The target is an ImmA/IrrE family metallo-endopeptidase from Weissella.

Target sequence: MINDLLREINALDFDHEAVPIDIPAALIPEHKVVVYNPTLVTPYYLTHEIIHIEEQHNRRLFSFNGNDERNPNERIAEDEAIHRLVKHHLSLNGRYNYLDIMMIYGIPAHLEQSVIREMSDITLYAN

Starting minibinder: SALEAFVRLAVDSYARHIGLNAEEKRKLWEKAYSLFIEPEGMSFRESLREFQQAVREAREKKEREQ

The predicted pose of the binder on its target:
């Protein structure tokens, strides 16, 4: 799955570079590149950066300089990343508990309730 | 900026991994700054390649001093 996500980054006209930094991934919009640590990175972290790339493409960057950034709330990007991963997982396997999804896709523990919520929404209703 | 944050993170990560002292880390930071913030026509990939070379040289020098 990591390779598929790296190809998706390229399809969005961004490059990717493996760098042994102390975090799993980061976006550098100025150079249209995602940097990632190959030993720390998970599908969650790459999906998160892909969403920021898509938000940049779909929303014009404003010239505002603010303390809060011009980008959407990180919470919105976290929820969307989880939504995509849960949807992807269920399309492949059909029925897994939320802990398996968190382990397989490397979703950080503090997002546990977001995963539970997405699982409940998708598994209970077809839409 | 996201670029400056990356440069700080990369220098901190490599300095910790190699065991650079404060002066060695400062020199690495100055090199990284010139490569990424003031690249003088270099692409990001070219700057990264040069930075990684500077890291290798710092590691080798550190090893010779021990």
């Amino acid at each position: 799955m990591i390779n598929d996500l790296l190809r998706e980054i390229n399809a969005l006209d961004f490059d990717h570079e493996a760098v042994p930094i102390d975090i799993p991934a980061a976006l550098i919009p100025e150079h249209k590149v995602v940097v990632y640590n190959p030993t720390l990175v998970t599908p969650y972290y790459l999906t998160h950066e892909i969403i920021h790339i898509e938000e940049q493409h779909n929303r014009r960057l404003f010239s505002f300089n603010g303390n809060d950034e011009r980008n959407p709330n990180e919470r919105i990007a976290e929820d969307e990343a989880i939504h995509r991963l849960v949807k992807h997982h269920l399309s492949l396997n059909g029925r897994y508990n939320y802990l398996d999804i968190m382990m397989i896709y490397g979703i950080p523990a503090h997002l546990e309730q977001s995963v539970i919520r997405e699982m409940s929404d998708i598994t209970l209703y077809a839409n | 900026s996201a670029l400056e944050a990356f440069v700080r993170l990369a220098v901190d990560s490599y300095a910790r991994h190699i065991g650079l002292n404060a002066e060695e880390k400062r020199k690495l930071w100055e090199k990284a700054y010139s490569l990424f913030i003031e690249p003088e026509g270099m692409s990001f990939r070219e700057s990264l390649r040069e930075f990684q070379q500077a890291v290798r040289e710092a590691r080798e020098k550190k090893e010779r001093e021990q």

The structures and effects on binding described here are a prediction model's estimates, presumably sensible ones, and none has been measured.

## Round 1: Positions 9 and 16

What happens when the binder's first helix takes L9F and R16Q? The pair is predicted to weaken binding. Phe9 still lies against the target's Ile21 and Ile23, as leucine did, and also reaches Asp22. But neutral Gln16 gives up arginine's salt bridge to Asp22, and the binder's Ser13 loses its hydrogen bonds to that residue and its contact with Ile21. New packing by the binder's Leu3, Ala10 and Tyr14 apparently cannot compensate. The starting design remains the parent sequence.

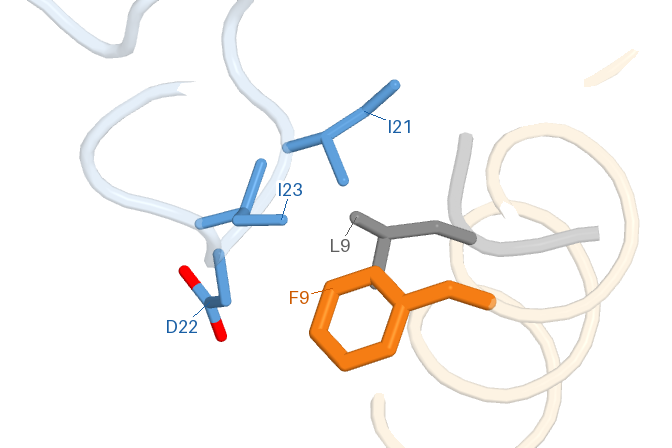
L9F beside target Ile21, Asp22 and Ile23, with the old side chain gray, the new one orange and target residues blue. Here and below, any dashes link polar atoms that lie close in one sampled model; the discussion ignores those that don't recur across predictions.

## Round 2: Positions 1 and 48

How do S1T and L48I fare? They are expected to reduce affinity sharply, and the binder has no reliable placement. In the parent sequence, Ser1 only grazes the target's Glu30, while Leu48, in the third helix, rests on the target's Glu17 and Val19. Isoleucine branches closer to the backbone and may fit that spot poorly, though either substitution could be responsible.

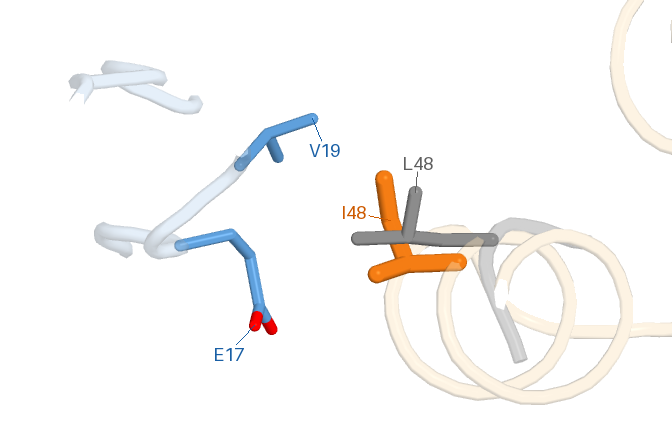
L48I with target Glu17 and Val19.

## Round 3: Position 50

What does E50A do on its own? It is expected to enhance affinity. Neither glutamate nor alanine at this third-helix position holds a contact with the target, but the neighboring Arg49 gains a salt bridge to the target's Glu17. Removing a nearby negative charge plausibly frees the arginine to pair across the interface. E50A joins the parent sequence.

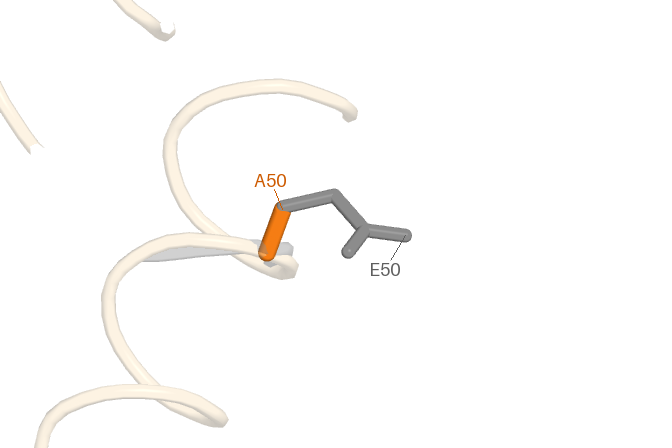
E50A, with no target residue near enough to show.

## Round 4: Positions 9 and 17

What about L9I and H17M, both in the first helix? This variant comes out ahead in the prediction. Ile9 preserves leucine's packing against the target's Ile21 and Ile23. The binder's His17 had no lasting partner, whereas Met17 settles against the target's Pro20, although the binder's Phe6 loses touch with Val19. A flexible, nonpolar methionine suits a proline ring and may explain the gain, but the substitutions are not tested separately. Both are carried forward.

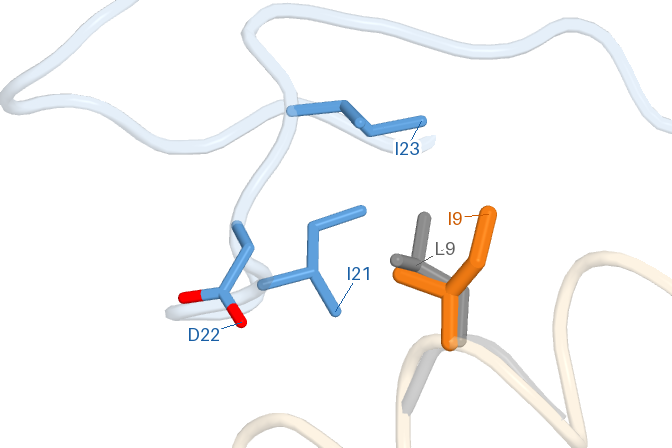
L9I beside target Ile21, Asp22 and Ile23.

## Round 5: Positions 16 and 31

Does the binder respond to R16K with K31R? Predicted binding is essentially unchanged. Lys16 keeps the salt bridge that arginine made with the target's Asp22, suggesting that either positive side chain can serve. The binder's position 31, in the second helix, stays clear of the target before and after. The parent sequence stands.

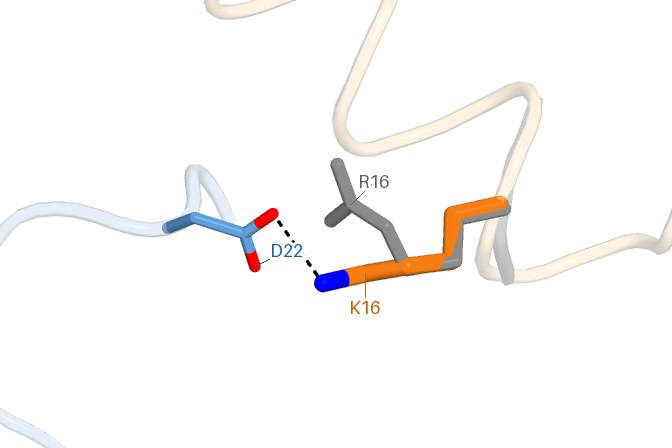
R16K facing target Asp22.

## Round 6: Positions 16 and 27

And if R16K is paired with K27R? The prediction is again about level. Lysine once more takes over the salt bridge to the target's Asp22, while the binder's second-helix position 27 has no stable target contact as lysine or arginine. Both charges are conserved, and neither substitution is kept.

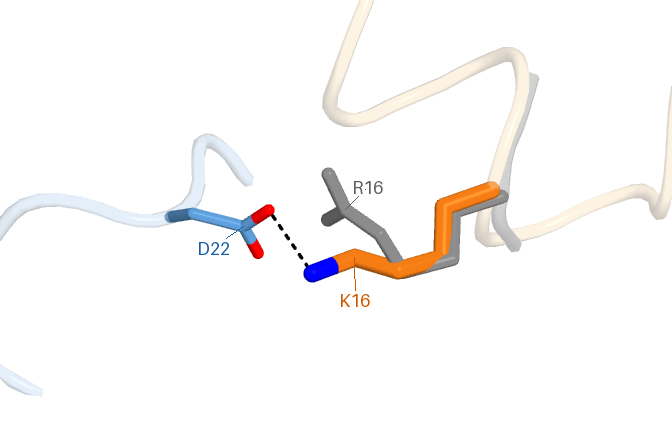
R16K and target Asp22.

## Round 7: Positions 16 and 34

What comes of R16K together with S34A? No appreciable change in affinity is expected, so the parent sequence stays. The binder's position 34, also in the second helix, engages nothing on the target either way. This time Lys16 merely brushes the target's Asp22, which hints that a positive charge nearby may matter more than an exact salt bridge.

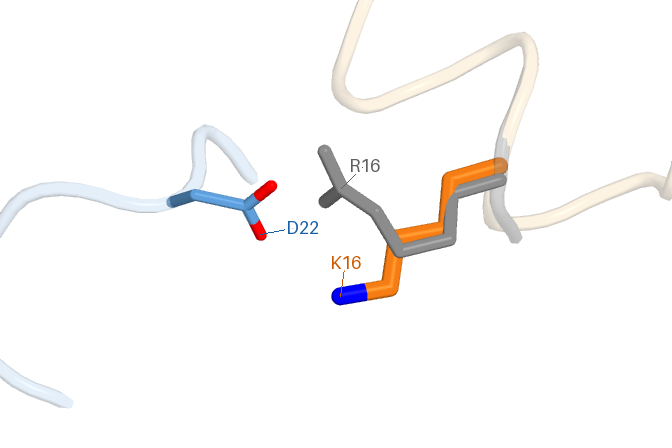
R16K near target Asp22.

## Round 8: Positions 1 and 16

Where do S1T and R16L leave the design? Far behind the parent sequence in the prediction. Thr1 skims the target's Glu30 just as serine did, but leucine cannot replace the salt bridge to Asp22. The binder's Ser13 also loses a hydrogen bond to Asp22, and Ile9 comes away from Ile21. As in round 1, an uncharged position 16 accompanies a looser grip on this target loop. Still, S1T has now appeared in two large setbacks and may contribute.

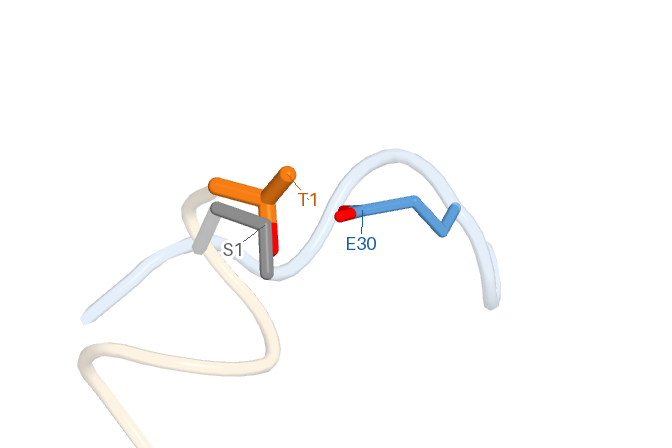
S1T beside target Glu30.

## Round 9: Positions 9 and 13

What is the effect of I9E and S13D? They are predicted to diminish binding greatly, leaving no dependable docking arrangement. In the parent sequence, Ile9 covers the target's Ile21 and Ile23, and Ser13 hydrogen-bonds to the backbone and side chain of Asp22. Glutamate would press a charge against nonpolar residues, while aspartate would replace a hydrogen-bond donor with a charge that repels Asp22. Either could be costly.

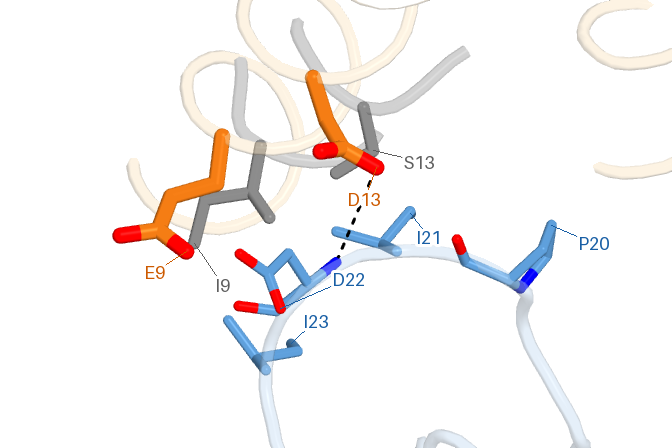
S13D and I9E along target Pro20, Ile21, Asp22 and Ile23.

## Round 10: Positions 44 and 45

How does the third helix take F44Y and R45Q? The pair is expected to hurt badly, and the model cannot place the binder with confidence. Phe44 normally nestles among the target's Glu17, Ile28, His31, Val33 and Val35, while Arg45 packs against Glu17 and forms a salt bridge with it. Tyrosine would add a hydroxyl to a largely nonpolar site, and glutamine removes the charge. Their shares of the loss cannot be separated.

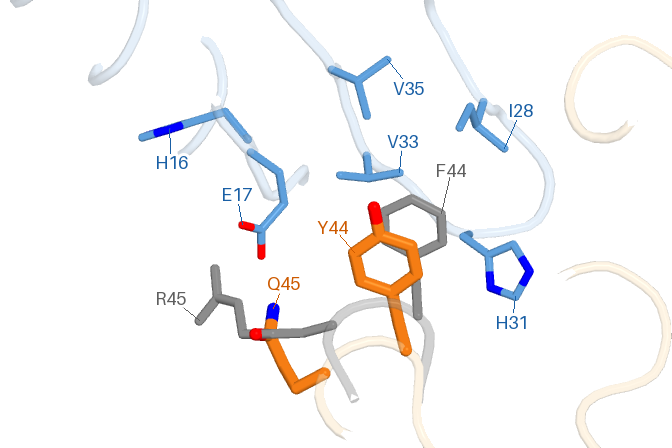
F44Y and R45Q, overlaid on the parent sequence's pose, with target His16, Glu17, Ile28, His31, Val33 and Val35.

## Round 11: Positions 1 and 14

What follows from S1R and Y14E? Together they are predicted to weaken binding. Arg1, like serine, only grazes the target's Glu30, so the opposite charges yield no salt bridge. Tyr14 lay against the target's Pro20, which Glu14 hardly reaches. Losing that ring-on-ring packing is the likelier cause, and it goes uncompensated even though the binder's Phe6 picks up Val19 and Ser13 packs against Asp22.

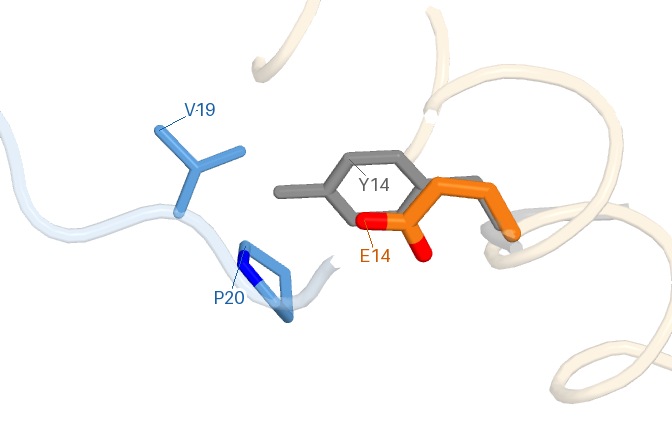
Y14E beside target Val19 and Pro20.

## Round 12: Positions 3 and 16

How do L3F and R16V compare with the parent sequence? They are expected to reduce affinity severely, and no trustworthy complex emerges. Leu3 fits against the target's Ile28 and His31, where a rigid phenyl ring might be too bulky. Valine cannot make Arg16's salt bridge to the target's Asp22 and is less at home in a helix. Every uncharged replacement at position 16 has come with a loss, so L3F need not be the cause.

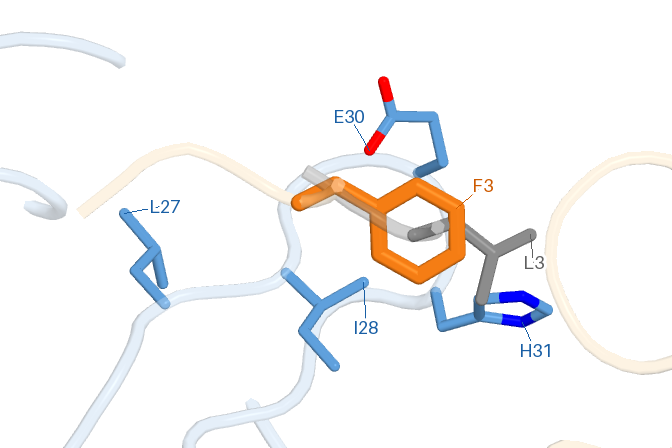
L3F with target Leu27, Ile28, Glu30 and His31.

## Round 13: Positions 14 and 44

What if Y14E is combined with F44Y? The variant comes out far behind in the prediction, with its position on the target unresolved. It alters both the ring that covers the target's Pro20 and the one seated among Ile28, His31, Val33 and Val35. Y14E accompanied a milder loss in round 11, whereas both variants containing F44Y lack a credible pose. That suggests, without proving, that the site has little tolerance for the hydroxyl.

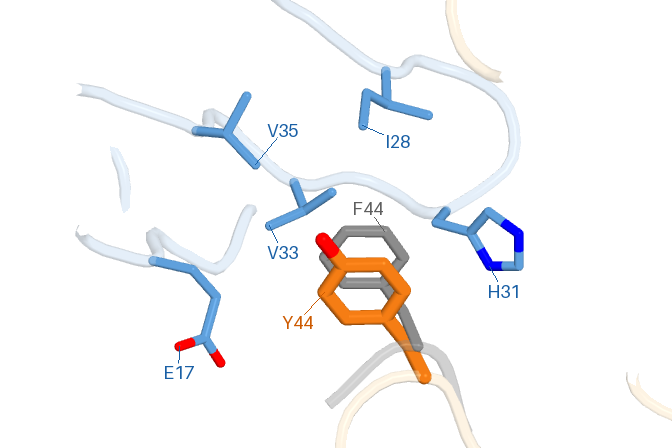
F44Y, superimposed on the parent sequence's pose, among target Glu17, Ile28, His31, Val33 and Val35.

## Round 14: Position 31

What does K31R do alone? It leaves predicted affinity about where it was. Neither side chain at this binder position engages the target, and the charge is the same. This supports reading round 5 as two neutral substitutions, with no hidden gain cancelling a loss. The parent sequence is retained.

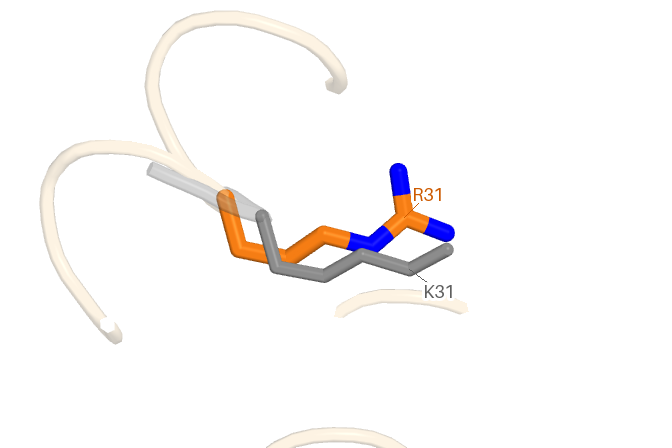
K31R, with no target residue within drawing range.

## Round 15: Positions 13 and 45

What happens with S13I and R45Y? A steep drop in affinity is predicted, with no convincing binding mode. Isoleucine lacks the hydroxyl that Ser13 offers the target's Asp22, and it needs more room beside Ile21. Tyrosine cannot reproduce Arg45's salt bridge to the target's Glu17. Polar attachments on both contacting helices are removed at once, so neither substitution can be singled out.

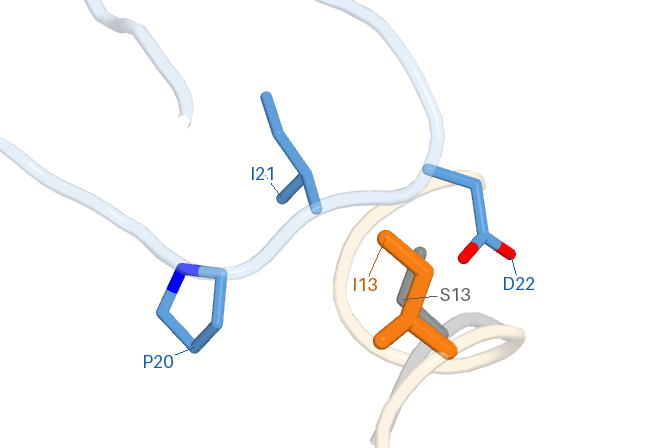
S13I, laid onto the parent sequence's pose, beside target Pro20, Ile21 and Asp22.

## Round 16: Positions 23 and 39

What about E23A and P39A? They are predicted to boost binding. The binder's position 23, in the second helix, and position 39, in a loop, have no persistent target contacts before or after, so the contacts do not explain the gain. An effect on the binder's own fold or overall charge is conceivable. Both substitutions enter the parent sequence.

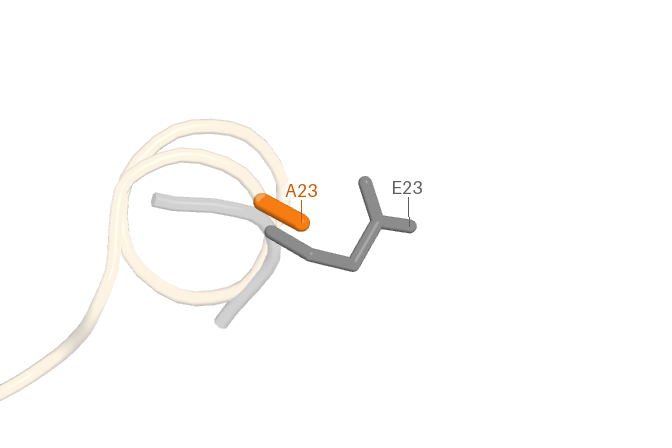
E23A, with no target residue close enough to appear.

## Round 17: Positions 10 and 45

How does the design respond to A10G and R45E? The pair is expected to hurt considerably. Gly10 touches the target's Ile21 as lightly as alanine did, but Glu45 puts a negative charge beside the target's Glu17, where arginine made a salt bridge. The binder shifts: Arg49 loses its own bridge to Glu17, Ile9 leaves Ile21, and Met17 leaves Pro20. Repulsion is the natural reading, though glycine may also loosen the first helix.

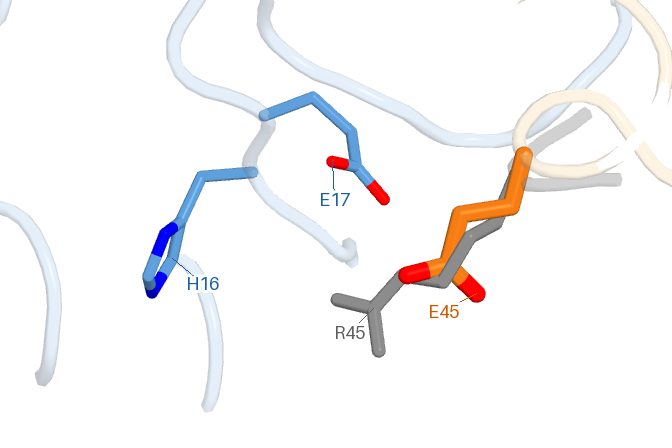
R45E near target His16 and Glu17.

## Round 18: Position 6

What does the larger ring of F6W do? Binding is predicted to stay much the same. Trp6 keeps phenylalanine's contacts with the target's Ile21, Ile28 and Val35 and adds Val19, while the binder's Ala10 and Tyr14 gain packing on Ile21. In exchange, Ile9 loses Ile21, and Tyr14 and Met17 lose Pro20. The gains and losses seem to cancel, and Phe6 stays.

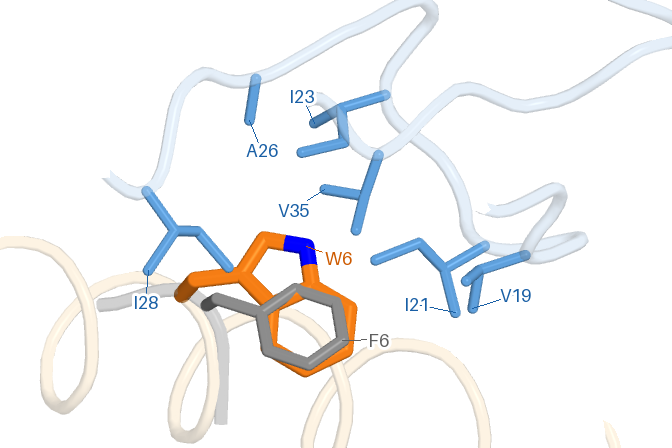
F6W among target Val19, Ile21, Ile23, Ala26, Ile28 and Val35.

## The resulting design

The best design is the parent sequence from round 16, carrying L9I, H17M, E23A, P39A and E50A. Its interface is confidently modelled, and it is predicted to bind much more strongly than the starting design.

Final sequence: SALEAFVRIAVDSYARMIGLNAAEKRKLWEKAYSLFIEAEGMSFRESLRAFQQAVREAREKKEREQ

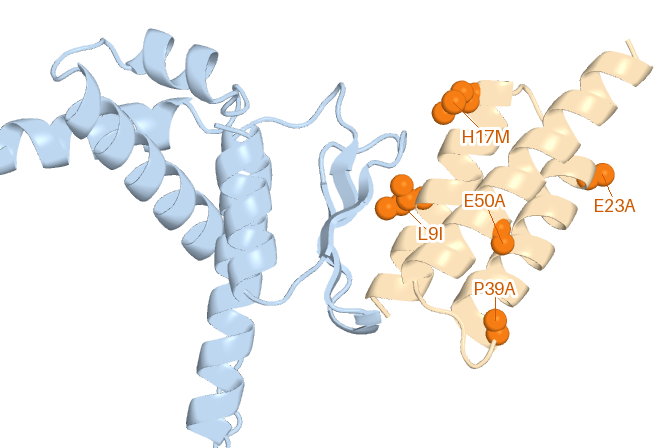
The final complex, with the target pale blue, the binder pale orange and side chains that differ from the start as orange spheres.

## What this target wants

The predictions favor nonpolar side chains over the target's Ile28, His31, Val33 and Val35, supplied by the binder's Leu3, Phe6 and Phe44. Position 6 accepts tryptophan without gain, while position 44 appears to prefer phenylalanine to tyrosine. Nearby, the backbone of binder residues 2 and 3 hydrogen-bonds to the target's Glu30.

Along the target loop from Val19 to Ile23, they favor leucine at binder position 48, isoleucine or leucine at 9, and tyrosine at 14 and methionine at 17 against Pro20. The target's Asp22 is best met by a small hydrogen-bond donor, Ser13, and by arginine or lysine at 16. Its Glu17 is best met by Arg45 and Arg49, with the acid at binder position 50 removed.

The predictions argue against placing acids opposite those two target residues, dropping the positive charges that face them, or putting polar groups on the nonpolar surfaces. Most of these lessons come from paired substitutions, so they are firmer as a pattern than for any single position.